Nanobody variants against peptide deformylase

This site on peptide deformylase posed a mixed chemical problem: a binder had to accommodate acidic side chains, exposed backbone and hydrophobic patches, while compensating for the water displaced from polar groups. All structures and binding effects described here were computed, not measured.

Target sequence: MALRKIVEQGEECLTKVCRPVEAFNRRLHDLLDDMAETLQNANGAGLAAPQVGVLRRACLVLDEKTEQYLELVNPVIIQQSGEQTGLEGCLSVPGKWGIVTRPNHVRVRAQDRNGKWFEVEGEGLTARAFCHEIEHLDGHLYTEHIDHFLTEEELRDYLEAEEQEAE

Starting nanobody sequence: QLQLVESGGGLVQPGGSLRLSCAASGFTLSKYWTAWVRQPHGKGLEYIAQIFSLRGSTQYSDSVKGRFTISRDNAKNTLYLQMNSLKPEDTAMYYCAKSFIGTFGGIDYKGQGTQVTVSS

A model of the two together, with the target as the first chain:
Amino acid sequence: MALRKIVEQGEECLTKVCRPVEAFNRRLHDLLDDMAETLQNANGAGLAAPQVGVLRRACLVLDEKTEQYLELVNPVIIQQSGEQTGLEGCLSVPGKWGIVTRPNHVRVRAQDRNGKWFEVEGEGLTARAFCHEIEHLDGHLYTEHIDHFLTEEELRDYLEAEEQEAE
Amino acid sequence: QLQLVESGGGLVQPGGSLRLSCAASGFTLSKYWTAWVRQPHGKGLEYIAQIFSLRGSTQYSDSVKGRFTISRDNAKNTLYLQMNSLKPEDTAMYYCAKSFIGTFGGIDYKGQGTQVTVSS
């Protein structure tokens, strides 16, 4: 396992459509292991293979209920419903945030590292993460869904307003 | 007003122990993913350990695994780092940090830090 460099906005690989994974071999397993170490080191909620310079359809999403990384190979969103609007950031767009509306519930069909198909669903942050990471596989950044990056003042105001809400 | 205040740093001999504290105010610590990160002189930030919000699961970098323990006291709104078997390579400024992200943005706030120096 090794840390991989996280590619930042402006790099061409973040704009390309990733190819499906066809071989479920040691190279894929090493990629997934490296992505997990890289994500953990960045203290993030998800990471897609193009963010480490690999144009394959593989990503990791933290399942907030289990607090474990889901390995999603060749993922496809098969159902979505509801709506949530909130703060979104990206390890490839460091230090910047925007407000994005996503489905509140998402069901994904994907393969594990051995090529076995499974389905998983998530709500809230996990649903947001599914949408975010799968869009990376199609060459899209969350910045396509915002009208502007929040200023430092707007971010502070957002965080303070969130803390004033009752639990 | 959001604040994170680190304390408990100091000078310690190799093999020694220190316990760092991070008092949070202006937000509820347990609602966020919180972490300890460090910055050795002249280097970038290095992730050390984190606690997730919901279950309180912990993760550690390989460099500290088995030697450091992260913990949280929700009643005191305080994050801790117990550091055992300290080595000279652990010398750094240590920061308490939180991540609030819709997804994936990394650290959104950290404190001013507390210095840990490990030398004989």
């Amino acid at each position: 396992m090794a840390l991989r460099k996280i590619v930042e906005q402006g790099e061409e690989c973040l704009t390309k459509v990733c190819r499906p994974v066809e071989a479920f071999n040691r190279r894929l397993h090493d990629l997934l292991d490296d992505m997990a170490e890289t994500l953990q080191n960045a203290n993030g909620a998800g990471l897609a293979a193009p963010q480490v310079g690999v144009l394959r359809r593989a990503c990791l999403v933290l399942d907030e209920k289990t607090e474990q990384y889901l390995e999603l190979v060749n993922p496809v969103i098969i159902q979505q419903s509801g709506e949530q609007t909130g703060l979104e950031g990206c390890l490839s767009v460091p230090g910047k945030w925007g407000i994005v509306t996503r489905p509140n519930h998402v069901r994904v069909r994907a393969q594990d590292r051995n090529g076995k198909w499974f389905e998983v669903e998530g709500e809230g942050l996990t649903a947001r993460a599914f949408c975010h990471e799968i869009e990376h596989l199609d060459g899209h950044l969350y910045t396509e869904h915002i009208d502007h990056f929040l200023t430092e003042e707007e971010l502070r105001d957002y965080l303070e307003a969130e803390e004033q809400e009752a639990e | 007003q959001l604040q994170l205040v680190e304390s408990g740093g100091g000078l310690v001999q190799p093999g020694g122990s220190l316990r760092l504290s991070c008092a949070a105010s202006g937000f509820t610590l347990s609602k966020y993913w919180t972490a300890w990160v460090r910055q050795p002189h002249g280097k970038g930030l290095e992730y050390i350990a984190q606690i997730f919000s919901l279950r309180g699961s912990t993760q550690y970098s390989d460099s500290v695994k088995g030697r450091f323990t992260i913990s949280r006291d929700n009643a005191k709104n305080t994050l801790y780092l117990q550091m055992n078997s300290l080595k000279p390579e652990d010398t750094a400024m240590y920061y308490c940090a939180k991540s609030f992200i819709g997804t994936f943005g990394g650290i959104d706030y950290k404190g001013q830090g507390t210095q840990v120096t490990v030398s004989s």

Numbering runs sequentially along each chain rather than following an antibody scheme. All changes were in the binder, and each mutant was made from and compared with the running best, initially the starting nanobody.

Mutant 1. Y32N replaced a tyrosine that lay against target E163 and hydrogen-bonded to it. Predicted binding was about the same, and the change was not kept. Asparagine only grazed E163, suggesting that the tyrosine's bond contributed little overall.

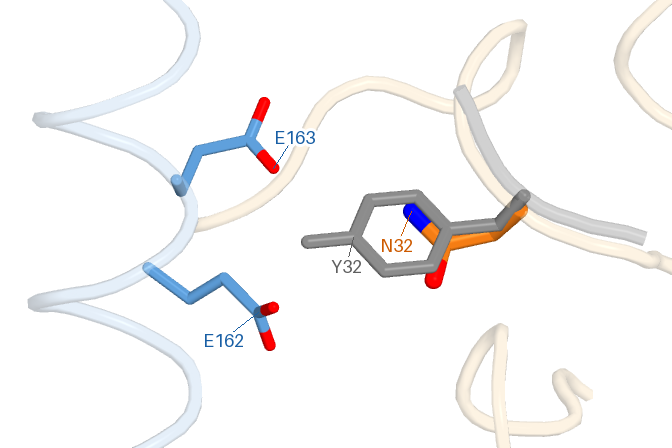
Y32N near target E162 and E163, with the old side chain in gray, the new one in orange and target residues in blue. Here and below, any dashes link polar atoms that lie close in one sampled model; a bond that most other predictions lack is treated as absent in the text.

Mutant 2. F100Q removed a ring that touched target L87, Y158, L159 and E162. The calculation had no clear preference, so F100 stayed. Glutamine retained only the L159 contact, implying that the ring's broader packing was dispensable here.

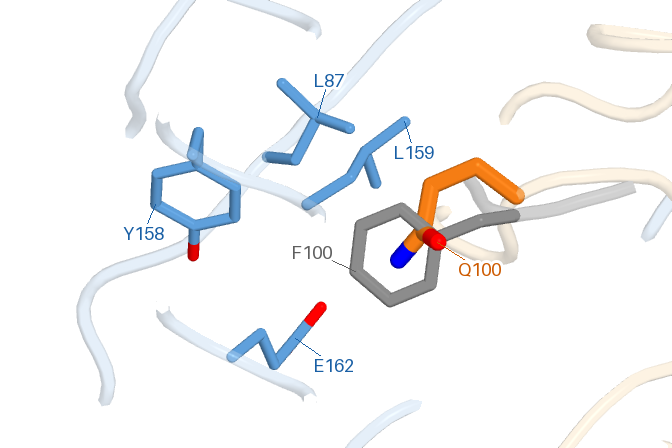
F100Q with target L87, Y158, L159 and E162.

Mutant 3. L54K changed a leucine that rested on target K65 and hydrogen-bonded through its backbone to target E67. This mutant was predicted to bind far better and became the running best. Lysine kept the backbone bond and lay against target E64. A positive charge probably suited this acidic stretch, although no salt bridge was modelled.

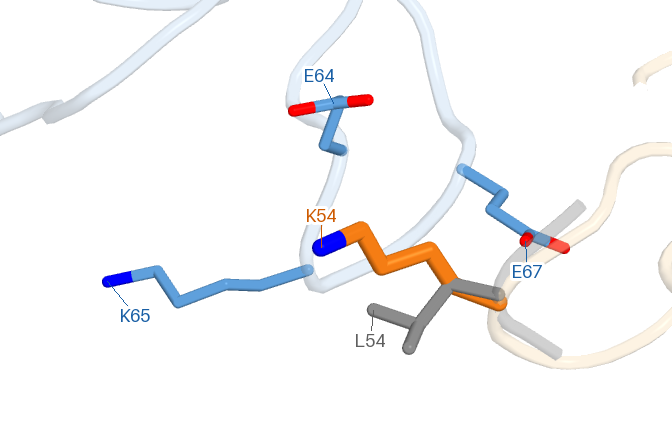
L54K with target E64, K65 and E67.

Mutant 4. Q50F/F52G altered a glutamine that touched and hydrogen-bonded to target N43, and a phenylalanine packed against target L62 and E67. The calculation strongly disfavored the pair, which was dropped. No reliable binding geometry emerged. Losing the polar bond, adding bulk at position 50 or removing the ring at 52 could each have been responsible.

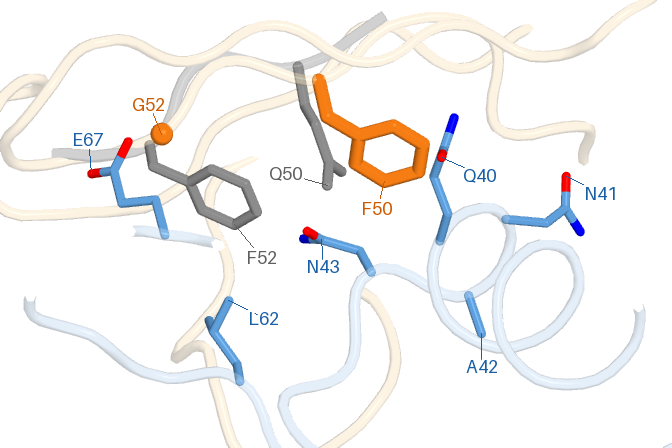
Q50F/F52G with target Q40, N41, A42, N43, L62 and E67.

Mutant 5. R55T/G106S replaced an arginine that lay along target T66 and E67, its backbone bonded to E67, and a glycine that just brushed target N43. The mutant was predicted to bind far worse and was set aside. It could not be placed confidently on the target. Loss of the arginine's packing was a plausible cause, but this pair did not separate the changes.

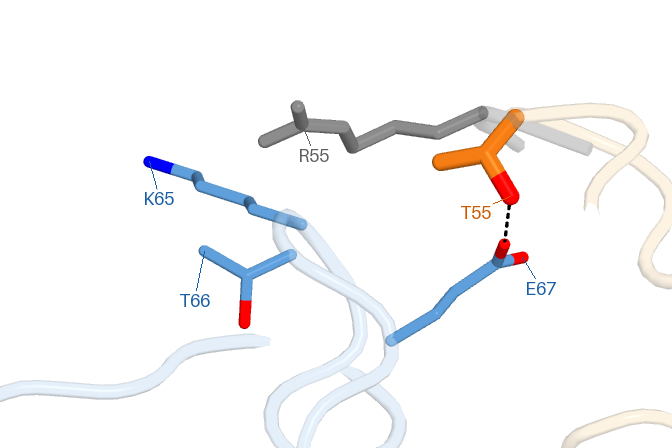
R55T with target K65, T66 and E67.

Mutant 6. R55S/G102L changed the same arginine on target T66 and E67, along with a glycine in marginal contact with target L87 and L125. Predicted binding was far worse, leaving the running best unchanged. The modelled complex was too uncertain to show whether a shorter side chain at 55 or a larger one at 102 mattered more.

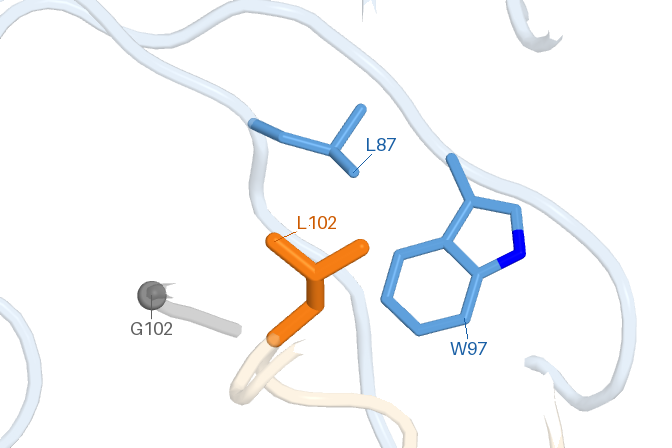
G102L near target L87 and W97, with the variant laid onto the earlier design's pose.

Mutant 7. G102L alone replaced the glycine that skirted target L87 and L125. It was disfavored by the calculation and not retained. Leucine gained packing against L125, so the contacts did not explain the result; the loop may have needed glycine's flexibility. The milder penalty than in mutant 6 suggested that R55S had added its own cost.

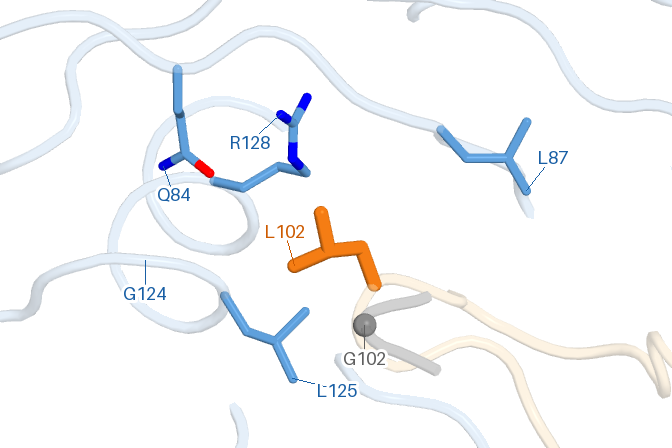
G102L with target Q84, L87, G124, L125 and R128.

Mutant 8. R55T/Q59Y exchanged the arginine beside target T66 and E67, and a glutamine that touched target Q40 and Y69 and hydrogen-bonded to the latter. Predicted to bind far worse, the pair was discarded. Threonine bonded to E67 but lost T66, while tyrosine bonded to target N41 and lost Y69. The new bonds apparently did not offset these and other losses, including binder W33's packing against target L125.

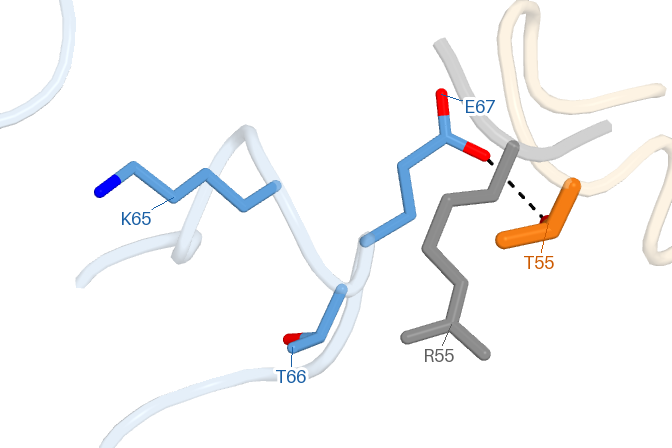
R55T beside target K65, T66 and E67.

Mutant 9. R55W/I101Y put aromatic rings in place of the arginine on target T66 and E67 and an isoleucine touching target E162. The mutant was strongly disfavored by the calculation, and neither change was kept. No dependable pose was found. Position 55 may have needed arginine's charge or flexibility more than bulk, though I101Y could also have contributed.

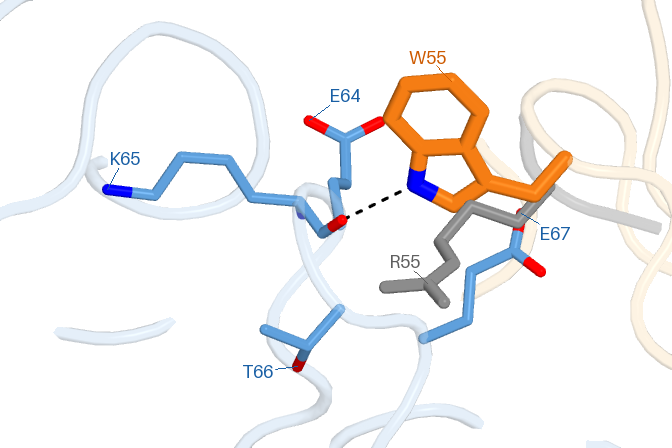
R55W with target E64, K65, T66 and E67.

Mutant 10. F100Y/G106S changed a phenylalanine, by then resting on target W97, L155 and L159, and the glycine that scarcely reached target N43. The calculation favored the pair, making it the running best. Tyrosine touched target L159 and E163 and hydrogen-bonded to E163, while serine touched and bonded to N43. Both added hydroxyls thus found partners, a likely source of the gain, though neither could be credited alone.

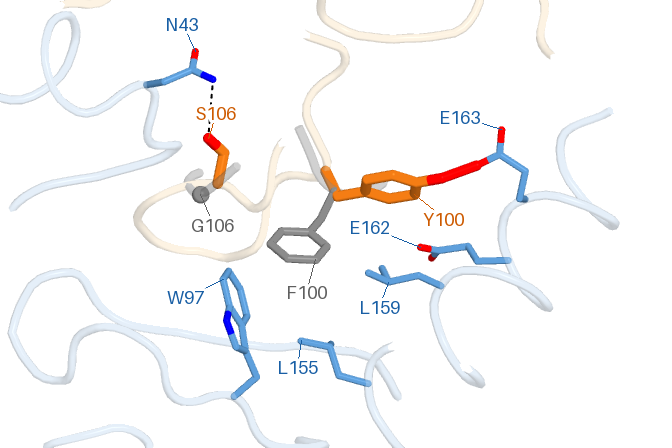
F100Y/G106S with target N43, W97, L155, L159, E162 and E163.

Mutant 11. S57R replaced a serine that sat against target E67, hydrogen-bonding to it through both backbone and side chain. The mutant was predicted to bind far worse, so serine remained. No trustworthy complex was obtained. Despite its complementary charge, arginine was probably too large to reproduce the close fit of the hydroxyl.

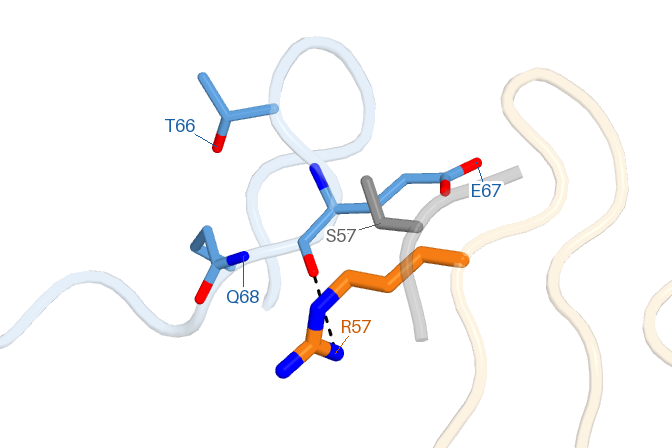
S57R with target T66, E67 and Q68.

Mutant 12. F104D substituted a carboxylate for a ring packed among target G46, G89, C90, H132 and E133. It was predicted to bind better and became the running best. Aspartate hydrogen-bonded to target Q51, H132, H136 and the L91 backbone, and binder G102 gained a backbone bond to G89. Satisfying this polar pocket apparently outweighed the like charge of nearby E133.

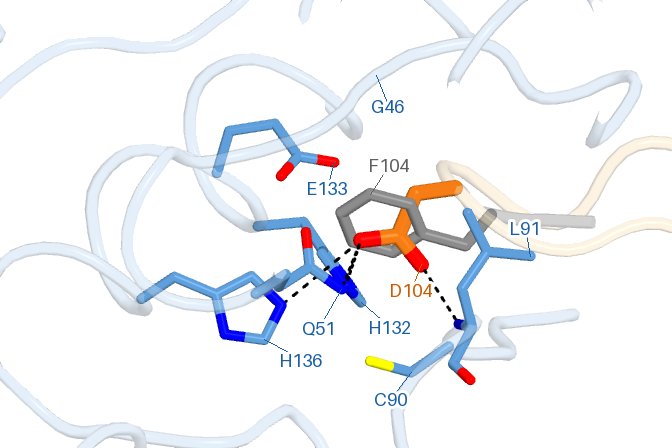
F104D with target G46, Q51, C90, L91, H132, E133 and H136.

Mutant 13. R55S/D104F removed the arginine along target T66 and E67 and the aspartate bonded to target Q51, L91, H132 and H136. The calculation strongly disfavored this mutant, and it was dropped. Its placement on the target was uncertain. Because it differed from mutant 10 only by R55S, the arginine's loss probably cost something beyond the forfeited aspartate bonds.

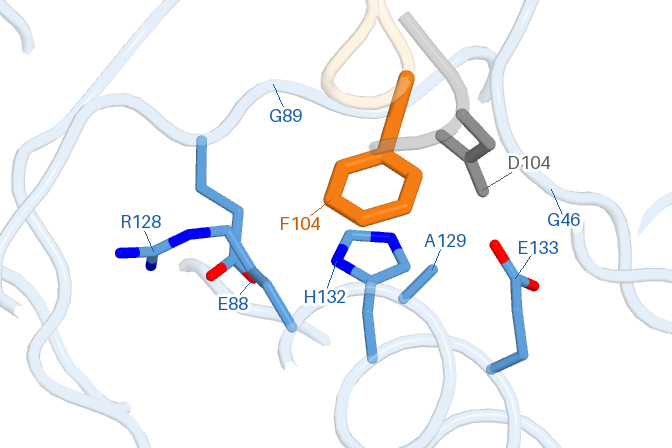
D104F with target G46, E88, G89, R128, A129, H132 and E133.

Mutant 14. Q50H replaced a glutamine that now lay against target Q40, hydrogen-bonding to its backbone and side chain and to target N43. Predicted binding became far worse, and glutamine was retained. Histidine kept only the N43 bond, and the bonds from binder Y47 to Q40 and binder T28 to target E167 disappeared. The rigid ring likely could not match the amide's bonding geometry.

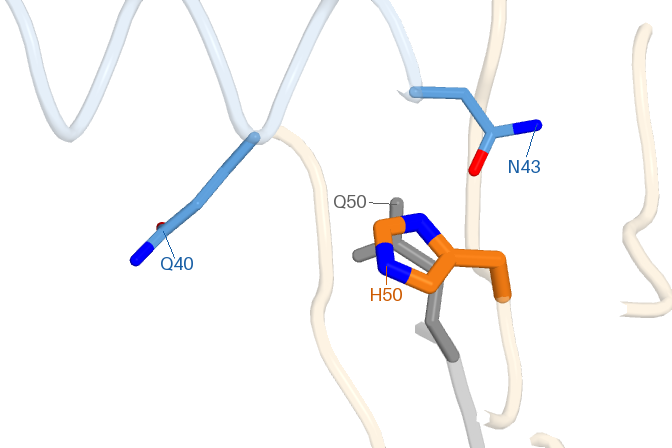
Q50H with target Q40 and N43.

Mutant 15. Y100V shortened the tyrosine that touched target L159 and E163 and bonded to E163. The calculation rated it about equal, so the running best stood. Valine kept the L159 contact alone, while binder S106 regained a side-chain bond to target N43 that had lapsed in mutant 12. The ring and its hydroxyl therefore seemed unnecessary.

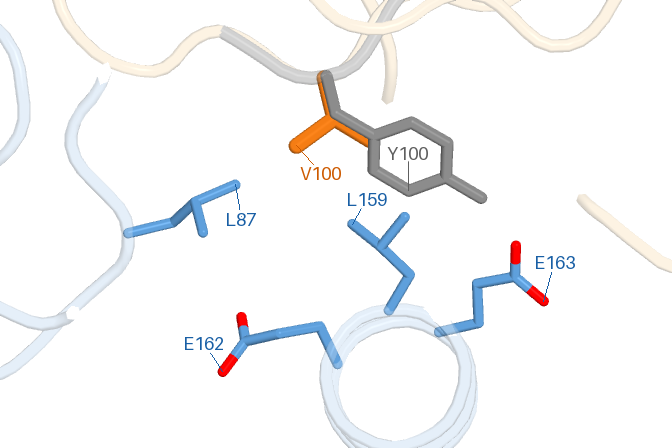
Y100V with target L87, L159, E162 and E163.

The overall best was mutant 12, carrying L54K/F100Y/F104D/G106S. It had a confidently modelled interface and was predicted to bind far better than the start.

Final sequence: QLQLVESGGGLVQPGGSLRLSCAASGFTLSKYWTAWVRQPHGKGLEYIAQIFSKRGSTQYSDSVKGRFTISRDNAKNTLYLQMNSLKPEDTAMYYCAKSYIGTDGSIDYKGQGTQVTVSS

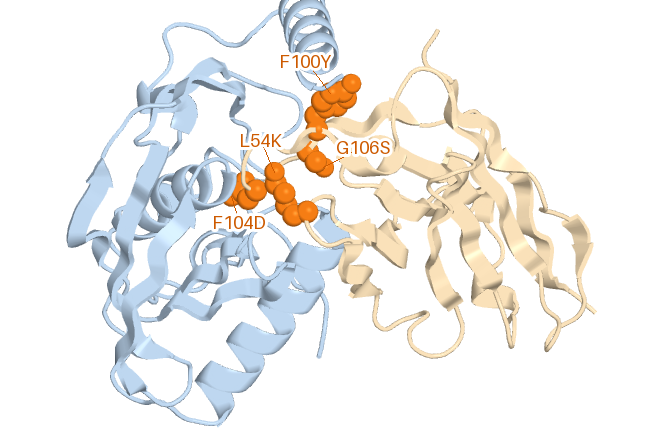
The whole final complex, with the target in pale blue, the binder in pale orange and side chains that differ from the start as orange spheres.

Against this target, the predictions favored long, basic side chains at binder positions 54 and 55 along the target's E64 to E67 stretch, with a small hydroxyl at binder position 57 bonding to E67. They also favored binder Q50 as an amide partner for target Q40 and N43, and binder D104 as a compact carboxylate among target Q51, H132 and H136. Binder Y100 and S106 were favored together, although position 100 tolerated smaller residues, as did position 32. The changes to avoid, by these predictions, were added bulk at binder positions 57 or 102, histidine at 50 and replacement of R55. Binder F52, Q59 and I101 were changed only in disfavored pairs, so their individual importance remained unresolved.